# Fitting a minibinder to the copper chaperone PCu(A)C

The surface covered in this exercise belongs to PCu(A)C, a copper chaperone from Sphingomonas. It comprises a proline-containing loop, neighbouring strands and the C-terminal tail, and the binder facing it has 78 residues.

Target: MIRQLLLPALLVLAACGQQGSPDIELHNAWARPTVGQAPAAVYVTIDNKSGSDDRLTGAFSDHAAMAMVHQNEFIDGVSKMRMAGEINIPAGETIEMTPGGTHVMLEGLRAPLKPGDRFDLVLRFKESGDKTVKVTVMKPEGQ

Starting binder: GLTFYVDENGYYDSDLADEIEDKTLDEAVEYLEDNVDDFEYDDEEYDGYDVEREDDQAAIVFYKDGDEYFSIQIYIVD

Predicted starting complex, target first:
């Protein structure tokens, strides 16, 4: 009887692992090149393939002094940039960051971004924890 | 030709795009500087700006309270 009560500790560890086992996938992380001290915008596609809502709460990169999630709102046909609080990532949905919309701002870049550069961006999710994605700096093209 | 983006997720203006798409990079930067007061983003005023330039791209970076606020970045596309 008492020996089987000691086994619940292993089940608790497994349950904790399941609760930290998210189905957030990050795809297509990209940025445009920068010049001088210009800040960078990074765009990422977030797939929430879990059965639960999550929230994007922050960002970080070793390539910048600061990373922040910014969000556009349209008020009376005017785009207004705001520092985002938490961004809801509904269960089963895909959120695509695009120019003119939600993005990650990188300030105080350690070096200007050049086409072909690759670097890590960390996104923090409330339920899923930190997720790292490789950002590719794209060549500007008339495509 | 020129393509531009507002990378700080700032103001995108199709009239601005039409104005600069046929300019050289130097002419586009001069146009933006000459019209710098027209780039109000939201109802916030900015403290100043700097121009950053390389051979195939330029940026106008706007500041508020000593922080980078938004930028207009211009690229040559071919």
């Amino acid at each position: 009887m008492i020996r089987q009560l000691l086994l619940p500790a292993l089940l608790v560890l497994a349950a904790c692992g399941q609760q930290g086992s998210p189905d957030i996938e990050l795809h297509n992380a990209w940025a445009r090149p920068t010049v001088g001290q210009a800040p960078a915008a990074v765009y990422v596609t977030i797939d929430n393939k879990s059965g639960s809502d999550d929230r994007l709460t922050g960002a970080f990169s070793d390539h910048a002094a600061m990373a922040m999630v910014h969000q556009n709102e349209f008020i009376d046909g005017v785009s207004k940039m705001r520092m985002a609080g938490e961004i809801n990532i509904p269960a089963g949905e895909t959120i695509e960051m695009t120019p003119g919309g939600t993005h990650v701002m990188l300030e105080g870049l350690r070096a200007p971004l050049k086409p072909g550069d690759r670097f890590d961006l960390v996104l923090r999710f409330k339920e899923s924890g930190d997720k790292t994605v490789k950002v590719t700096v794209m060549k500007p093209e008339g495509q | 030709g020129l393509t531009f983006y507002v990378d700080e997720n700032g103001y995108y203006d199709s009239d601005l795009a039409d104005e600069i798409e046929d300019k050289t990079l130097d002419e586009a930067v001069e146009y933006l500087e000459d019209n710098v007061d027209d780039f109000e983003y939201d109802d916030e005023e900015y403290d100043g700006y700097d121009v950053e330039r390389e051979d195939d791209q330029a940026a106008i970076v706007f500041y508020k309270d000593g922080d980078e606020y938004f930028s207009i970045q211009i690229y040559i596309v071919d």

All structures and binding changes here are computer predictions, not laboratory measurements. Mutations always refer to the binder.

## The binder's first strand and loops

Problem: Would N9->Y + V77->D hurt the binder's predicted grip?

Solution: Yes, it would weaken it. N9 hydrogen-bonds to the target's G100, G101 and H103, while V77 rests against its P140–G142 tail. The mutant has no reliable placement, and either the bulky ring or the new charge could be responsible.

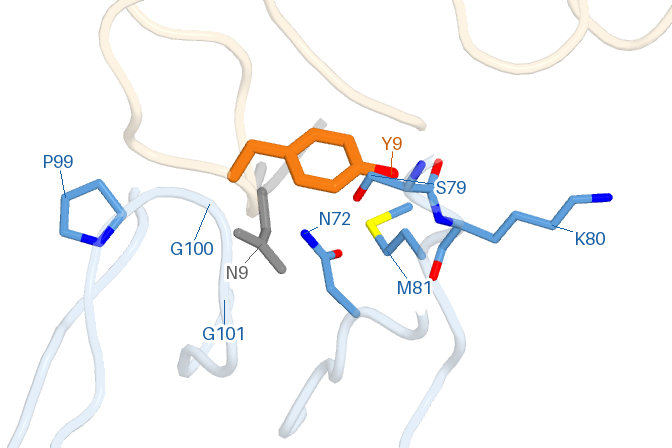
N9->Y on the earlier pose near target G100 and G101, with the old side chain gray, the new one orange and target residues blue. Dashes in these pictures mark polar contacts in a single prediction; the text counts only contacts that most of the models share.

Problem: Imagine the starting binder with only E8->R. How would its predicted affinity compare?

Solution: It would be far higher, making this the current lead. E8 hydrogen-bonds to the target's H70 and H103, whereas R8 finds no lasting partner. The binder shifts: Y5 moves from target R32 to P140, and the backbones of N9 and G10 bond to target H103 and Y43. The gain may come from this repositioning.

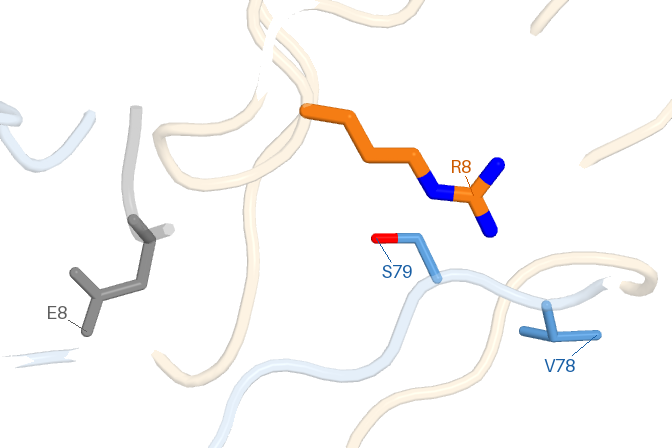
E8->R near target V78 and S79, with the old binder laid onto the new pose.

Problem: Should R8->V + E40->K be expected to bind worse than the current lead?

Solution: Yes, worse. Neither position holds a stable target contact before or after, so the contacts offer no explanation.

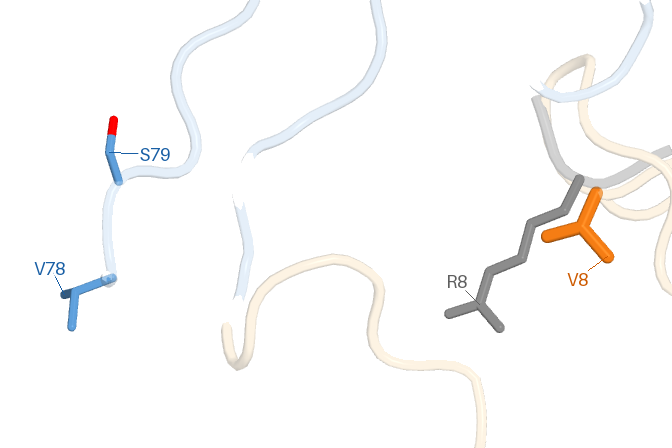
R8->V near target V78 and S79.

## Around the binder's acidic loops

Problem: True or false: E54->Y + E68->Q would favor predicted binding.

Solution: False; it would strongly disfavor it. Y54 still touches target V35 but cannot form glutamate's salt bridge to K114. Q68 removes a like-charge pairing with target E107 and trades a hydrogen bond to the G108 backbone for one to Q37. Either mutation may be costly.

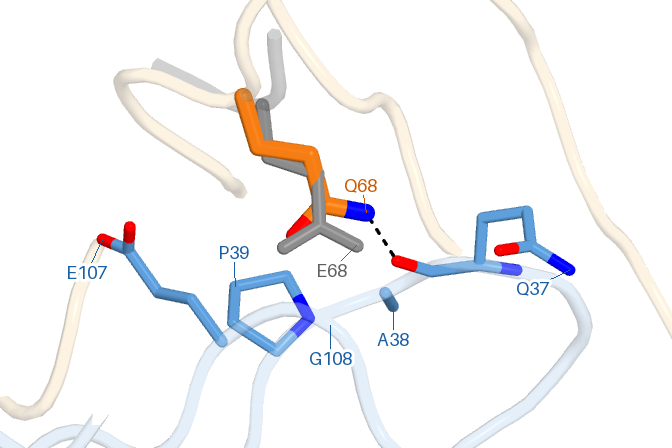
E68->Q among target Q37, E107 and G108.

Problem: How would modelled binding shift with N9->M + E68->Y?

Solution: It would likely weaken. M9 keeps its backbone bond to target H103 and adds contact with M81 and M105. Y68 lies against target P39 and E107, giving up the G108 bond. Extra packing does not guarantee a gain.

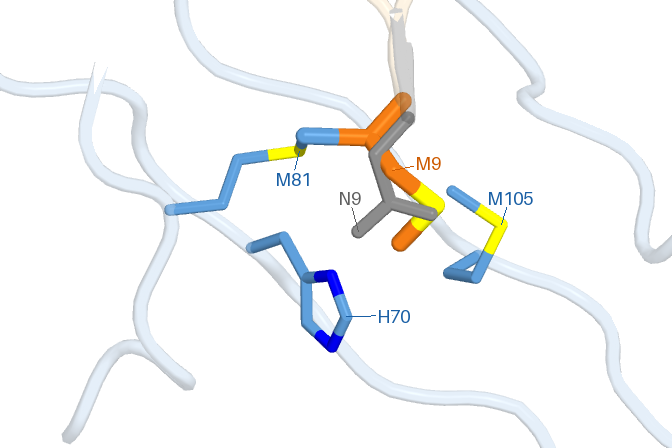
N9->M beside target H70, M81 and M105.

## The binder's third and fourth strands and nearby positions

Problem: For F70->Q + Y75->Q, which way does predicted binding move?

Solution: Sharply downward, with no dependable pose. In the lead, Y75 lies against the target's R32, P33 and P140 and hydrogen-bonds to the P33 backbone. Aromatic rings suit prolines, so its loss plausibly matters. F70 has no persistent target contact but may support the fold.

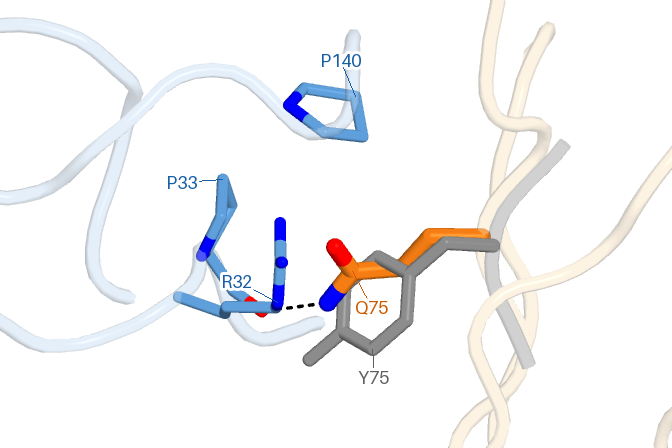
Y75->Q beside target R32, P33 and P140.

Problem: Would D43->A + Q73->G hurt the predicted grip?

Solution: Yes, badly, leaving the placement uncertain. Alanine cannot keep D43's salt bridge to target K80. Glycine lacks the side chain with which Q73 touches target A38 and bonds to the P39 backbone, and it may also loosen the strand.

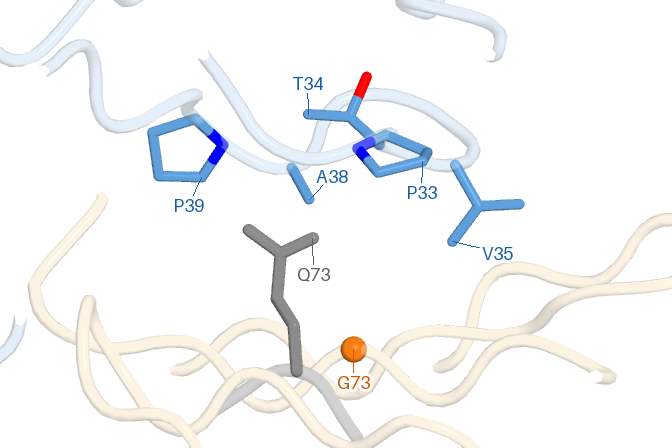
Q73->G beside target A38 and P39.

Problem: Imagine the current lead with D43->F + Y69->N. How would its computed affinity compare?

Solution: It would be higher, and this mutant becomes the current lead. F43 abandons the bridge to target K80. Position 69, previously without a stable partner, bonds through its backbone to target E107, while binder E68 gains target M68 and H70. Credit cannot be divided, but the bridge looks dispensable, casting suspicion on Q73->G in the previous mutant.

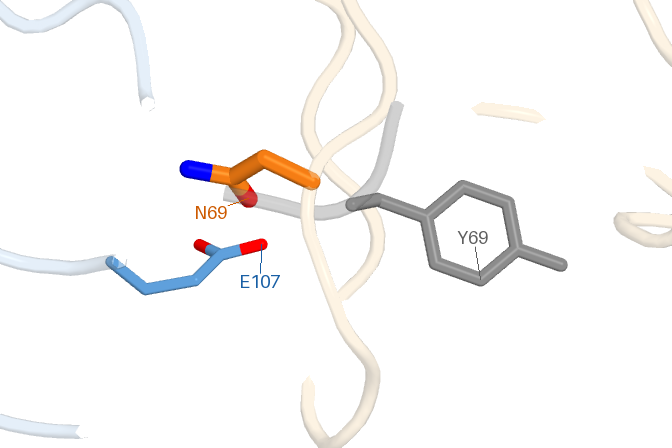
Y69->N beside target E107.

Problem: Should A59->I be expected to bind worse than the current lead?

Solution: Yes, far worse, with no trustworthy pose. A59, in the third strand, only grazes the target's V35 and A38. That might suggest a gap to fill, but branched isoleucine probably needs more room than exists.

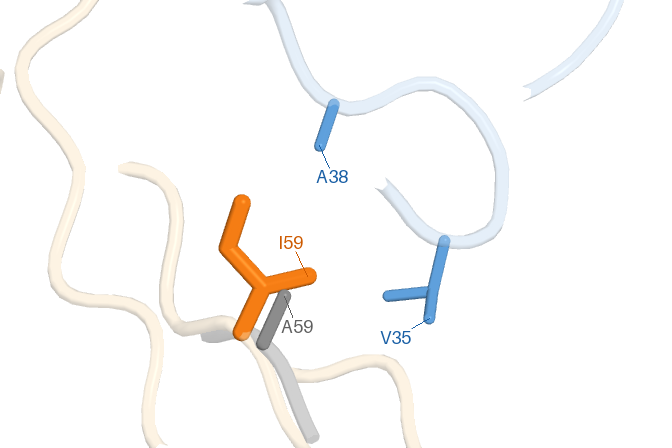
A59->I facing target V35 and A38.

## The binder's early loop and fourth-strand region

Problem: True or false: G10->A would favor predicted binding.

Solution: False; it would strongly disfavor it. G10's backbone bond to target Y43 disappears, and A10 finds no replacement. Binder Q57 also loses its bond to target P33, suggesting that one methyl group can alter the wider fit.

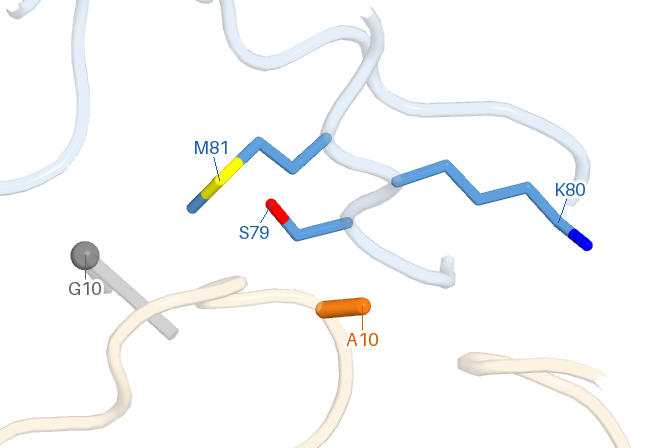
G10->A near target S79, K80 and M81, with the old binder laid onto the new pose.

Problem: How would modelled binding shift with L2->K + S71->A?

Solution: It would probably not shift, so the lead stays. Position 2 has no regular target partner either way. A71 touches target P39 as serine does, so the hydroxyl seems unnecessary.

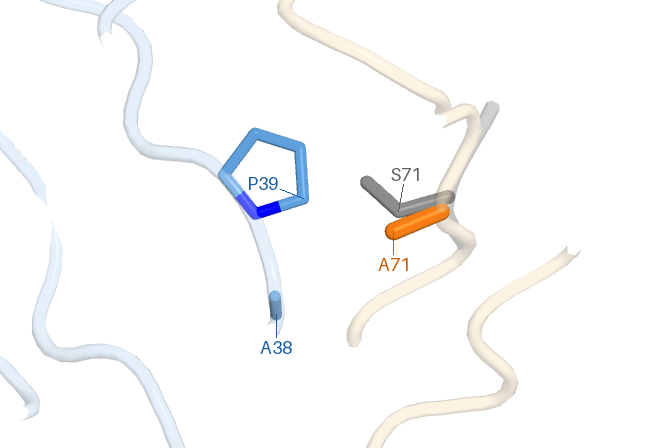
S71->A beside target A38 and P39.

Problem: For E68->W, which way does predicted binding move?

Solution: Downward. Tryptophan rests on target Q37, giving up glutamate's contacts with M68 and H70, and binder N69 loses its bond to target E107. Those losses may outweigh any relief from repulsion with E107.

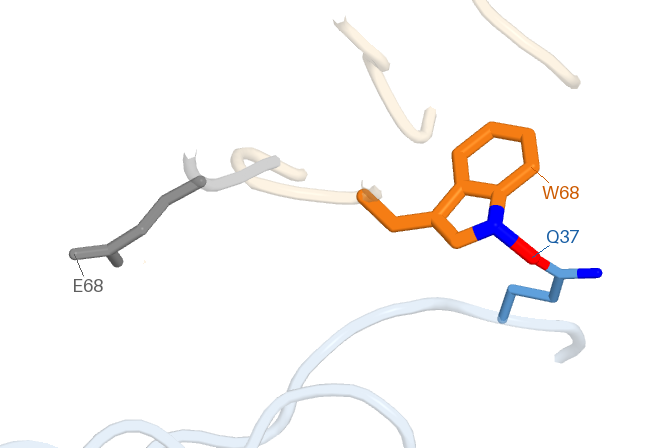
E68->W beside target Q37, with the old binder laid onto the new pose.

Problem: Would S71->N + D78->N hurt the predicted grip?

Solution: Yes, it would weaken it. N71 still touches target P39, but binder E68 and N69 lose contacts with target M68 and E107. Position 78 has no stable partner either way. The larger residue at 71 may fit less well, though this pair cannot establish that.

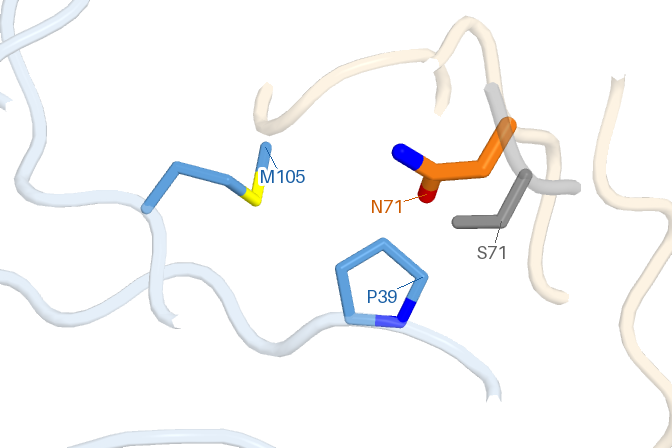
S71->N near target P39 and M105.

Problem: Imagine the current lead with D7->F + Q73->S. How would its predicted affinity compare?

Solution: It would be far lower, with no settled pose. D7 just brushes the target's R32, A41 and Y43, where phenylalanine might crowd. Serine is probably too short to keep Q73's bond to the target P39 backbone.

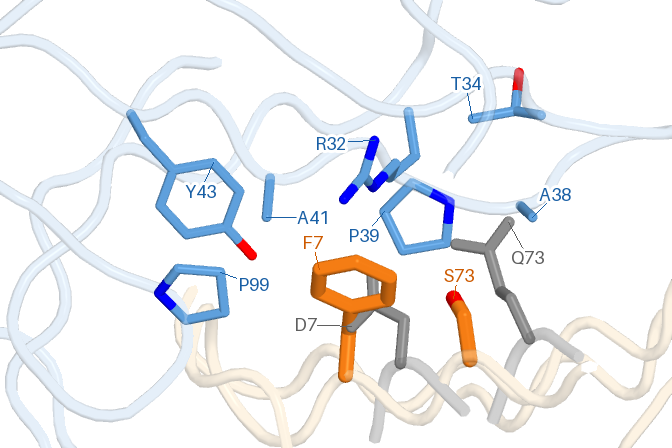
D7->F + Q73->S on the earlier pose, among target R32, P39, A41 and Y43.

Problem: Should G10->A + S71->A be expected to bind worse than the current lead?

Solution: No, it should bind better, and it becomes the current lead. A10 trades glycine's bond to target Y43 for a backbone bond to G100 and contact with H103. A71 stays on target P39, while binder N9 and Y11 gain target N72 and F74. Since G10->A alone is strongly unfavorable, A71 may permit a fit in which A10 becomes useful.

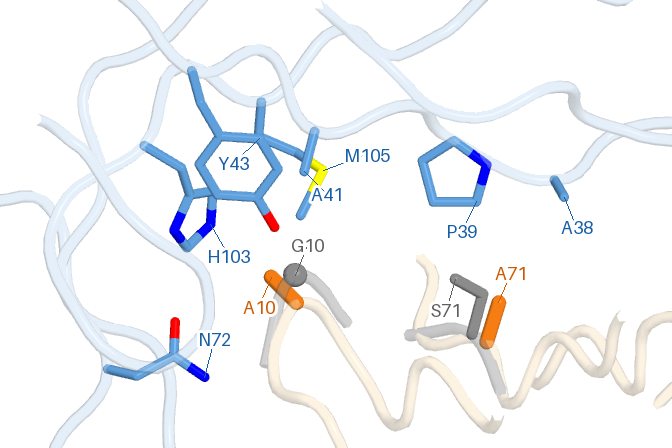
G10->A + S71->A among target P39, Y43, N72 and H103.

## The target's V35 loop and tail

Problem: True or false: E54->D + V77->H would favor predicted binding.

Solution: False; it would strongly disfavor it, and no reliable pose emerges. Aspartate shortens the side chain resting on target V35, while histidine puts a polar ring where valine meets target P140–G142. Either could disturb the packing.

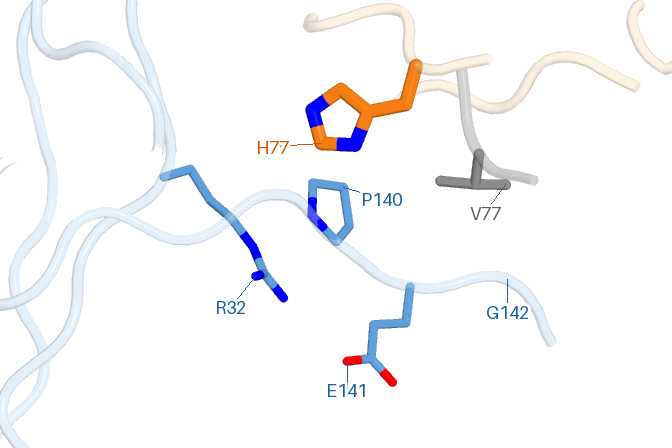
V77->H on the earlier pose, beside target P140, E141 and G142.

## What this target wants

The best design carries E8->R + G10->A + D43->F + Y69->N + S71->A and is predicted to bind far better than the start, with a confidently modelled interface.

Final binder: GLTFYVDRNAYYDSDLADEIEDKTLDEAVEYLEDNVDDFEYDFEEYDGYDVEREDDQAAIVFYKDGDENFAIQIYIVD

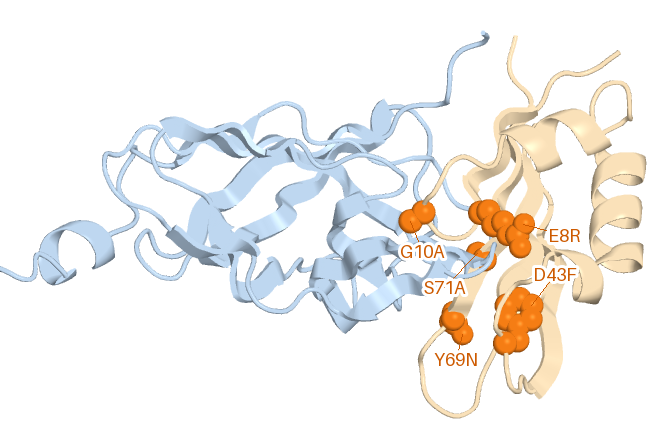
The final complex, with the target pale blue, the binder pale orange and the side chains that differ from the start as orange spheres.

Along the target's R32–P39 loop, the predictions favor small binder residues at 59 and 71, backbone-seeking glutamines at 57 and 73, tyrosine at 75, and E52 and E54 against target V35. At the target's tail, they favor keeping binder Y5 and compact, nonpolar V77 on P140, with D56 paired to target K139. The preferences at 54, 73, 75 and 77 rest on paired mutations, and Y5, E52, D56 and Q57 are never varied.

Across the target's N72, F74, G100 and H103, the predictions favor backbone bonds and packing from binder N9, A10 and Y11. They also favor arginine over glutamate at binder position 8, though it makes no lasting contact. They disfavor bulk at 59, tryptophan at 68, and alanine at 10 without alanine at 71.